# Minibinder design against a Poribacteria sorting domain protein

The target was the secretion system C-terminal sorting domain-containing protein from Poribacteria bacterium.

Target sequence: MGLFYERLLAQTQLLANYPNPFNSETWIPFKLAQDSIVTARIYDVTGKQIRIIELGHIAAGNYVESSKAIYWDGRTQDGEQVSSGTYFYQIEAGDYTETRKMVILK

Starting binder: MSKALKIGALLIKQYIELRESDGDVSVQHTKSDLKDLMKALAKVASEEDYKKFKELYEKGGFMKLAGKENLELNKKYEKVLEKEVKKEEQ

Backbone model:
Amino acid sequence: MGLFYERLLAQTQLLANYPNPFNSETWIPFKLAQDSIVTARIYDVTGKQIRIIELGHIAAGNYVESSKAIYWDGRTQDGEQVSSGTYFYQIEAGDYTETRKMVILK
Amino acid sequence: MSKALKIGALLIKQYIELRESDGDVSVQHTKSDLKDLMKALAKVASEEDYKKFKELYEKGGFMKLAGKENLELNKKYEKVLEKEVKKEEQ
């Protein structure tokens, strides 16, 4: 194993949403290495932000199970259902940003 | 500048993979990485192309730069940046 001087931020990680593809709703799991202000954003293929989910300041930990993961109901900020297609979800935790792709099949 | 070229080349390549790969792809960056991409593009891009990148960056940062409508320009500069990185590594 050796000596590891890993920073807590090295373990922050956005994980694959489940289910994927999805019809109506999905969960976005993540691991947070350091207490942070955390924001999730959803974008369409043009890079337009269609939803923001602000978690505020939360403790380091694993947010993987459905009771803790970020929930998205497939709706824009204005409450409109989105169409089938590819979307992108992004987590911002302090200065760390990670983006992944998800697919809606209705 | 060498660091910015390397970071910019990596980031723009990851943008293209995020859009085009069928696989499970994620892209990580900091705000500094995004600024390094813009610095790299300022060095290598034509005035016209850089104006487009700058406009998108100001409108929506990473997600606008990586947007579908900018994909062809991203592919062009992926190749240009790779060349610049290889040239400086020699």

All structures and changes in binding described here were predicted by computer, and none was measured experimentally.

## Contacts around target Glu98 and the Val45 loop

The first variant, p.Ser26Met/p.Lys64His, replaced a binder loop serine that hydrogen-bonded to target Glu98 and a helix 4 lysine that rested on target Gly47. The modelled interaction became far weaker. The binder could no longer be placed reliably on the target, so there were no contacts to show which replacement was responsible.

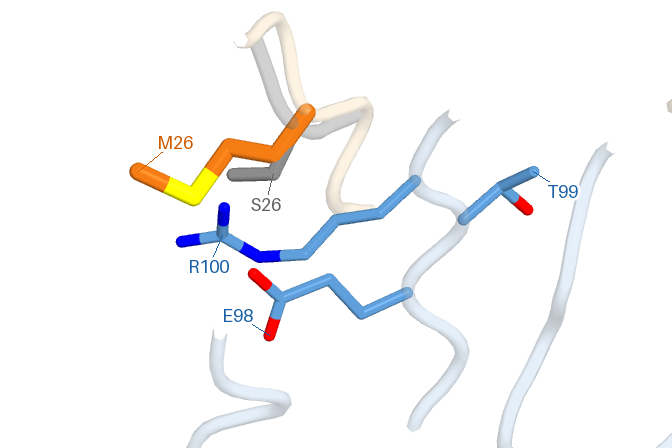
The p.Ser26Met replacement, with the old side chain in gray, the new one in orange and target Glu98, Thr99 and Arg100 in blue. Dashes in these pictures mark polar contacts in a single prediction; the text counts only contacts that most of the models share.

In helix 1, p.Arg19Met replaced an arginine that lay against target Val45 and Phe88 and hydrogen-bonded to the Val45 backbone. Predicted affinity rose, and this variant became the working design. Methionine gave up the hydrogen bond but kept both packing contacts, which suggested that this nonpolar patch suited a flexible, uncharged side chain.

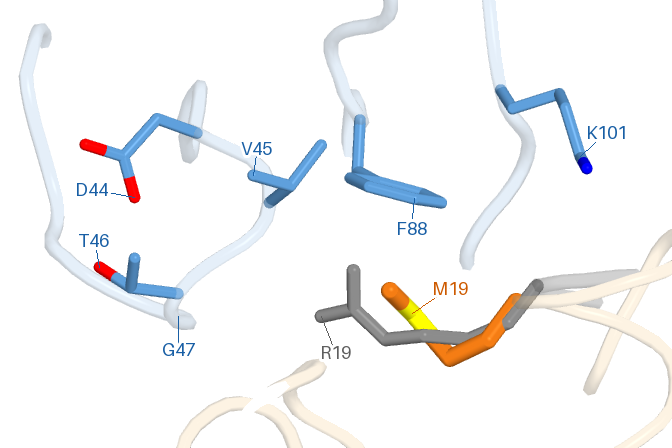
The p.Arg19Met replacement beside target Val45 and Phe88.

The pair p.Ser2Lys/p.Glu69Asn changed a helix 1 serine with no lasting target contact and a helix 5 glutamate that grazed target Thr46. The modelled interaction got stronger, and both replacements were carried forward. Neither new residue added a contact, and binder Lys64 lost a hydrogen bond to the target Thr46 backbone, so the contacts did not explain the gain.

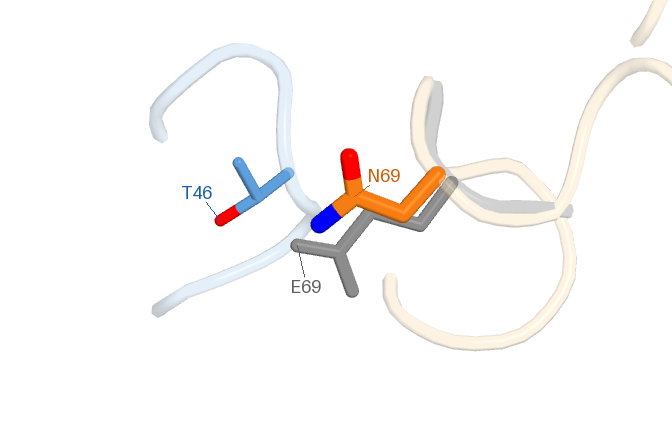
The p.Glu69Asn replacement near target Thr46.

With p.Ser26His/p.Phe62Leu, the serine bonded to target Glu98 changed along with a helix 4 phenylalanine that touched target Thr99. Predicted affinity stayed about level, and the working design was retained. Binder His26 still hydrogen-bonded to Glu98, while Leu62 lost steady contact and binder Tyr15 reached Thr99 instead. Keeping the polar bond may have made histidine acceptable.

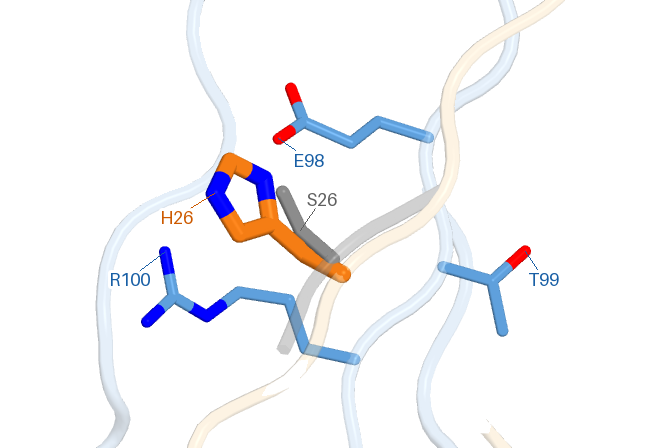
The p.Ser26His replacement with target Glu98 and Arg100.

The variant p.Met19Leu/p.Val25Ala altered the methionine on target Val45 and Phe88, plus a loop valine that only brushed target Thr99, Arg100 and Lys101. Predicted affinity fell sharply. Binder Leu19 touched Phe88 but not Val45, and Ala25 remained marginal. The shorter, branched leucine may have been unable to span the patch, although the alanine could also have contributed.

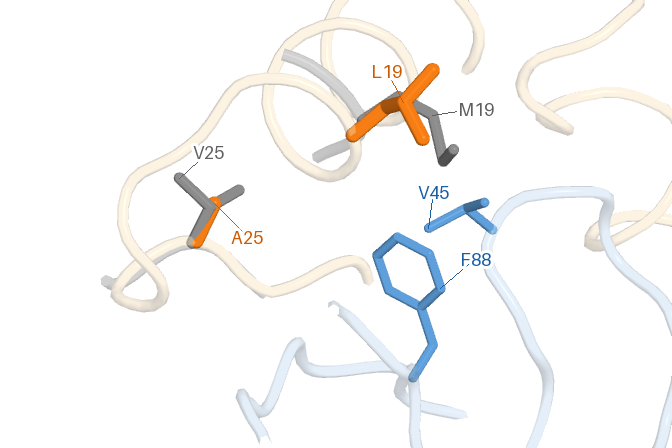
The p.Met19Leu/p.Val25Ala variant with target Val45 and Phe88.

## The paired strand and its flanks

Both residues replaced in p.Ser21Leu/p.His29Phe made hydrogen bonds through their backbones: the loop serine to target Lys101, and the strand histidine to target Thr97, against which it also packed. The result was a much weaker modelled interaction. Those bonds survived, but binder Met19 slipped off target Val45. The hydrophobic replacements may have shifted how the binder sat, since their own contacts showed no clear defect.

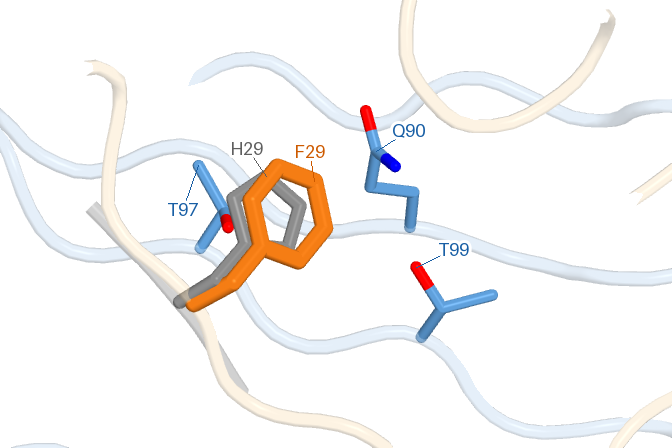
The p.His29Phe replacement near target Gln90, Thr97 and Thr99.

Next, p.Ser26Ala/p.Lys64Phe removed the hydroxyl beside target Glu98 and the lysine on target Gly47. Predicted affinity dropped steeply. Binder Ala26 still lay against target Glu98 and Arg100 but made no hydrogen bond, and Phe64 found no stable partner. Binder Met19 and Met63 also left target Val45 and Phe88, respectively. The missing bond and the added ring were both plausible causes.

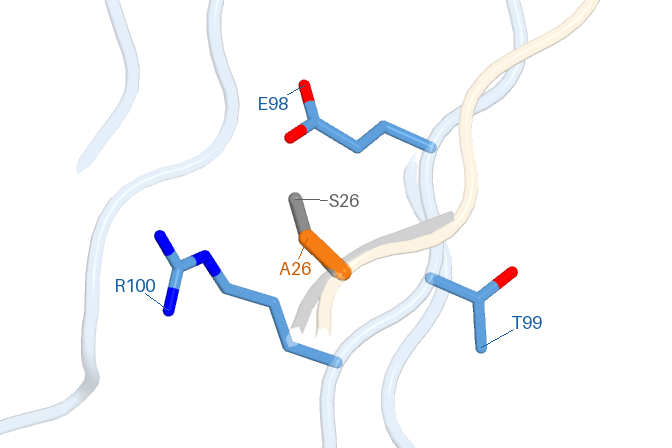
The p.Ser26Ala replacement beside target Glu98 and Arg100.

In p.Gln28Arg/p.Lys31His, the outgoing strand glutamine had hydrogen-bonded to target Tyr96, and the helix 2 lysine had formed a salt bridge with target Glu92. The modelled interaction weakened. Binder Arg28 packed without the hydrogen bond, while His31 exchanged the salt bridge for hydrogen bonds to target Glu92 and Asp95. Helix 1 lost some packing too. A mostly neutral histidine may have suited this acidic spot less than lysine.

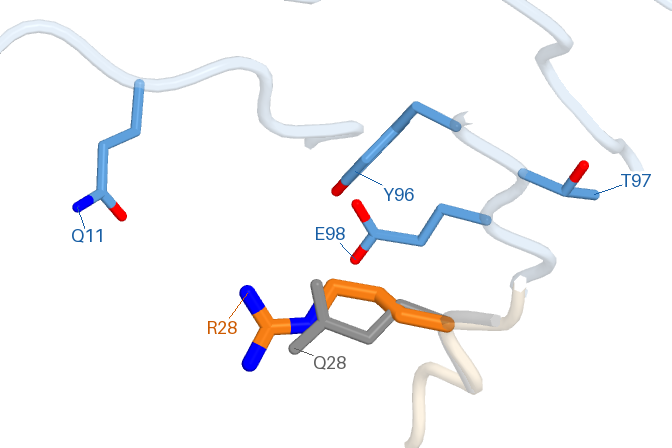
The p.Gln28Arg replacement with target Tyr96 and Glu98.

The same salt-bridging lysine changed in p.Lys31Ala/p.Asn69Gln, together with the asparagine at the edge of target Thr46. Predicted affinity fell. Binder Gln69 gained a hydrogen bond to the Thr46 backbone, but Ala31 lost the bonds to target Glu92 and Asp95, and helix 1 again loosened. Together with the previous variant, this pointed to a role for Lys31, though neither changed it alone.

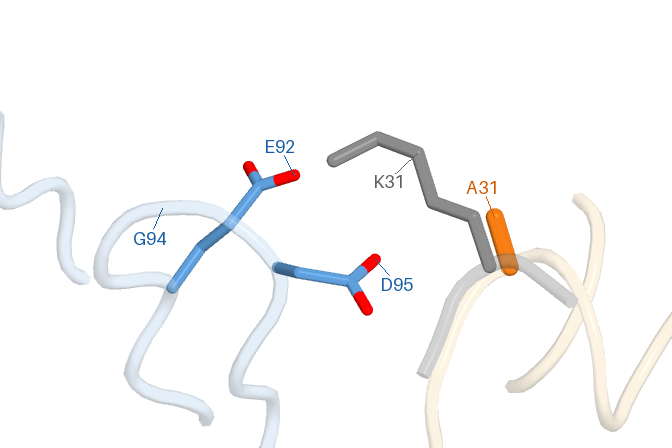
The p.Lys31Ala replacement near target Glu92 and Asp95.

## The helices around target Phe88 and Val45

The variant p.Leu18Glu/p.Val25Ile replaced the helix 1 leucine nestled against target Phe88, Thr99 and Arg100, along with the peripheral loop valine. The modelled interaction got far weaker, and no dependable binding arrangement emerged. The cost of burying a carboxylate against an aromatic ring was a likely reason, but the two replacements were not separated.

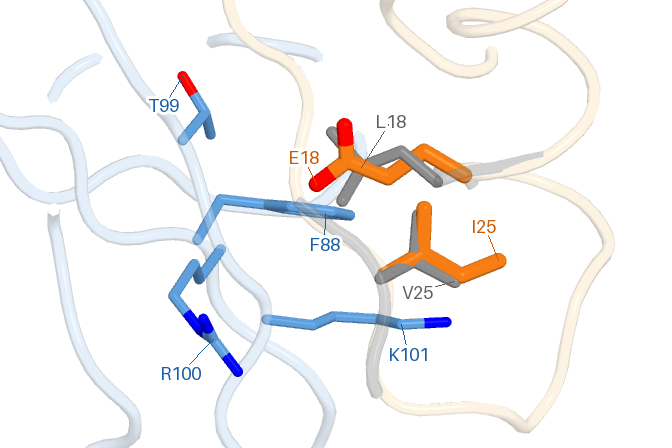
The p.Leu18Glu/p.Val25Ile variant with target Phe88, Thr99, Arg100 and Lys101.

In helix 5, p.Lys68Pro/p.Val85Ile changed a lysine that touched target Val45 and shared a backbone hydrogen bond with it, plus a valine outside the interface. There was a large fall in predicted affinity. Binder Pro68 lost the bond and lay against target Thr46, while Ile85 stayed out of contact. Proline has no amide hydrogen and restricts the backbone, either of which could have disrupted the fit to this target loop.

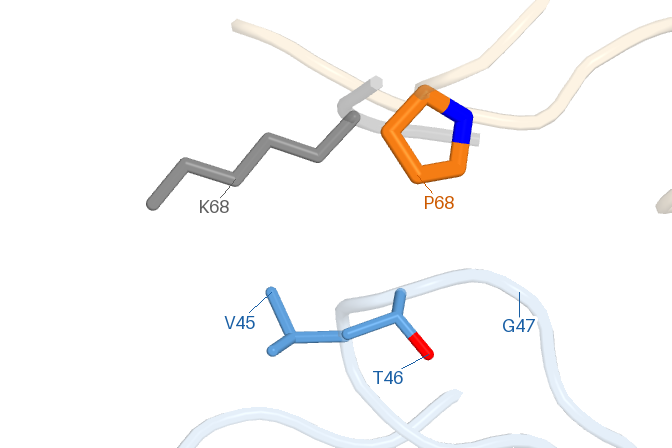
The p.Lys68Pro replacement beside target Val45, Thr46 and Gly47.

The pair p.Leu18His/p.Met19Phe put rings in place of two neighbouring side chains that both touched target Phe88. This greatly weakened the modelled interaction. Both positions kept their partners, and binder His18 even added a hydrogen bond to the target Thr99 backbone. Lost contacts therefore did not account for the result, and the rigid rings may simply have fitted less well.

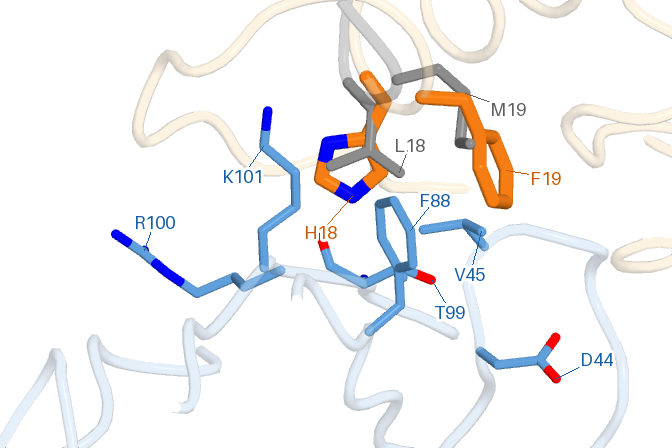
The p.Leu18His/p.Met19Phe variant with target Val45, Phe88 and Thr99.

On its own, p.Leu18Ile exchanged the leucine on target Phe88, Thr99 and Arg100 for its isomer. Predicted affinity fell a long way. Isoleucine touched the same residues, but binder Met19 lost target Val45. Branching closer to the backbone probably disturbed the local helix packing, which implied that shape mattered here as well as hydrophobicity.

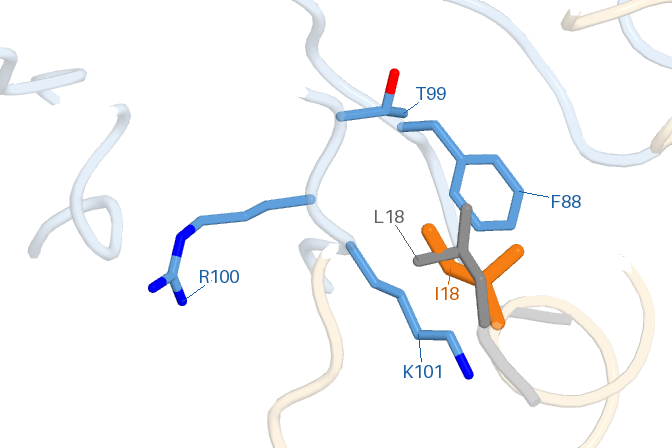
The p.Leu18Ile replacement against target Phe88, Thr99 and Arg100.

Also in helix 1, p.Ile7Val/p.Tyr15Met changed two residues with no persistent target contact. The modelled interaction strengthened, and both replacements joined the working design. Neither new residue engaged the target, and binder Ser26 lost its packing against target Glu98 while keeping the hydrogen bond. An effect on the binder's own fold was possible, but the interface offered no explanation.

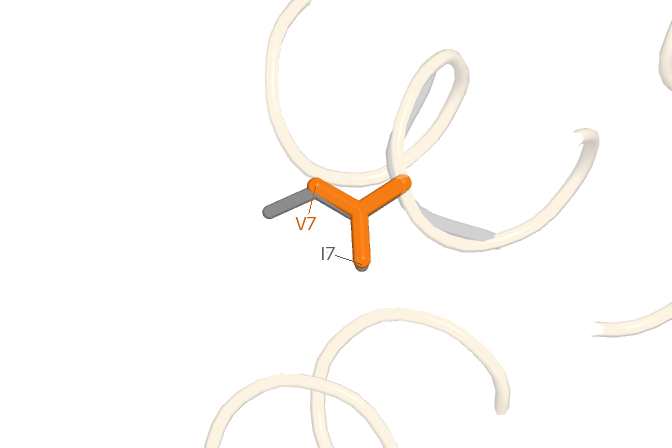
The p.Ile7Val replacement, with no target residue near enough to be drawn.

## Helix 4 and the surface around target Gly47

The replacement p.Met63Asn removed a methionine that lay across target Tyr43, Gly47 and Phe88. Predicted affinity came out much lower. Asparagine retained only Tyr43, and binder Leu18, Met19 and Thr30 each lost some packing. A short, polar side chain apparently could not cover this aromatic surface.

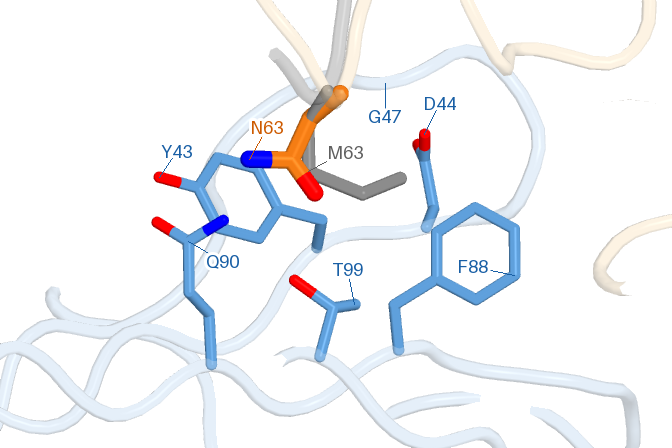
The p.Met63Asn replacement with target Tyr43, Gly47 and Phe88.

In p.Lys64Gly/p.Asn69Asp, the lysine resting on target Gly47 and the asparagine skimming target Thr46 were replaced. The modelled interaction was essentially unchanged, and the variant was not adopted. Both new residues made only glancing contact with those partners, suggesting that neither old side chain had contributed much.

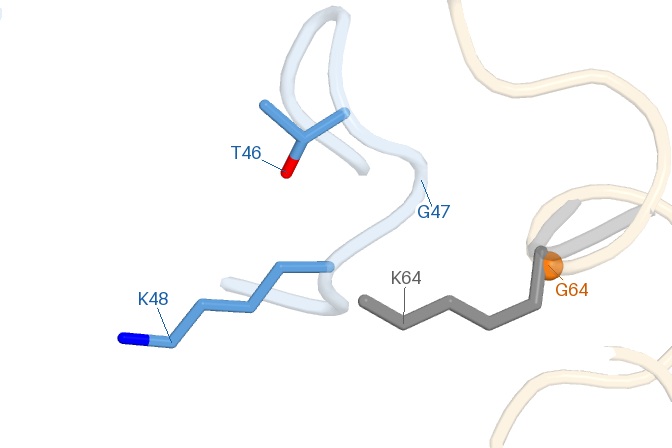
The p.Lys64Gly replacement near target Thr46, Gly47 and Lys48.

The variant p.Phe62Leu/p.Asn69Asp combined that same change near target Thr46 with removal of the ring on target Thr99. Predicted affinity held about steady, so the working design stood. Binder Leu62 only grazed target Gln90 and Thr99, and Asp69 stayed peripheral. As in the earlier variant containing Leu62, the ring seemed dispensable.

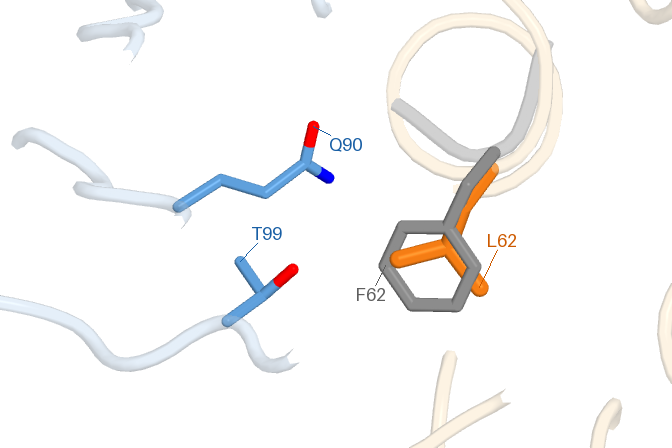
The p.Phe62Leu replacement beside target Gln90 and Thr99.

## Helix 1 and the loop beside target Lys101

With p.Leu18Phe, a larger side chain replaced the leucine on target Phe88, Thr99 and Arg100. The modelled interaction got weaker. The ring added packing against target Lys101, and binder Lys31 formed a salt bridge with target Glu92, but binder Met19 came away from target Val45. The extra bulk may have displaced the neighbouring methionine.

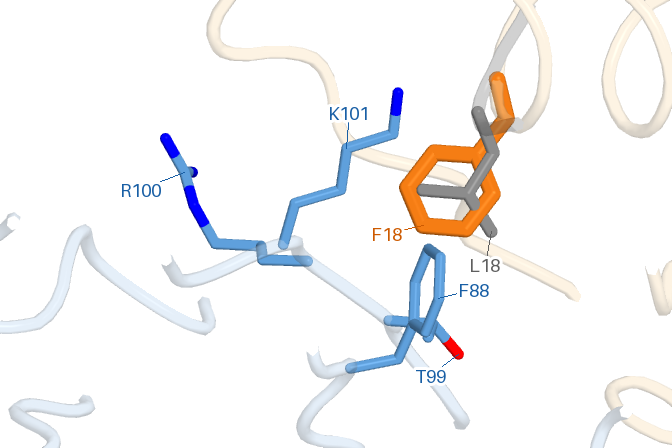
The p.Leu18Phe replacement with target Phe88, Thr99, Arg100 and Lys101.

The pair p.Met19Tyr/p.Ser21Phe changed the methionine spanning target Val45 and Phe88 and the serine whose backbone bonded to target Lys101. Predicted affinity declined. These contacts persisted, and binder Tyr19 added a hydrogen bond to the Val45 backbone, as arginine had once made. The contacts left the decline unexplained.

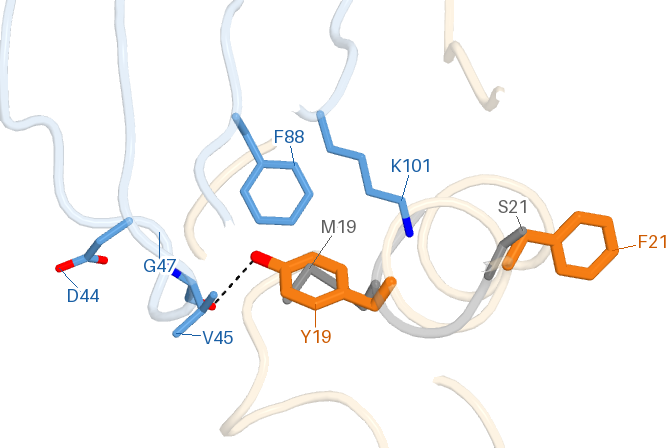
The p.Met19Tyr/p.Ser21Phe variant near target Val45, Phe88 and Lys101.

## The whole interface

The best design overall carried p.Ser2Lys/p.Ile7Val/p.Tyr15Met/p.Arg19Met/p.Glu69Asn. Its modelled interaction was far stronger than that of the starting binder, and its interface was predicted with confidence.

Final binder: MKKALKVGALLIKQMIELMESDGDVSVQHTKSDLKDLMKALAKVASEEDYKKFKELYEKGGFMKLAGKNNLELNKKYEKVLEKEVKKEEQ

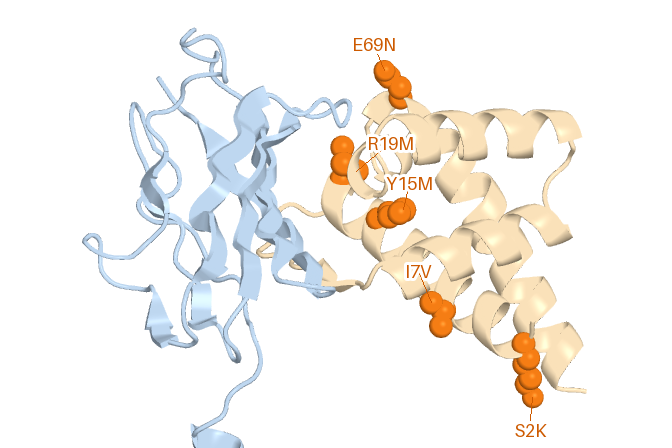
The final complex, with the target in pale blue, the binder in pale orange and the side chains that differ from the start as orange spheres.

The predictions favored closely fitted, nonpolar side chains around target Phe88: leucine at binder position 18, methionine at 19 reaching target Val45, and methionine at 63 extending to target Tyr43 and Gly47. Single replacements supported each of these choices. Many variants with lower predicted affinity lost the contact between Met19 and Val45, though keeping it was no guarantee.

Around this patch, the favored design paired the backbones of binder Val27, His29 and Lys68 with those of target Thr99, Thr97 and Val45, respectively. It also kept a salt bridge from binder Asp24, which was never varied, to target Arg100. Less direct evidence, from paired replacements, favored a hydrogen-bonding side chain at binder position 26 for target Glu98 and a lysine at 31 near target Glu92 and Asp95. Binder positions 62 and 64 tolerated smaller residues, and two of the gains came from pairs of replacements with little or no target contact.

The predictions argued against isoleucine or phenylalanine at binder position 18 and a short polar residue at 63. With less certainty, they also disfavored charged or polar residues at 18, leucine or rings at 19, bulky hydrophobic residues at 21, rings at 64 and proline at 68. Overall, they favored preserving the nonpolar fit and backbone pairing over adding hydrogen bonds.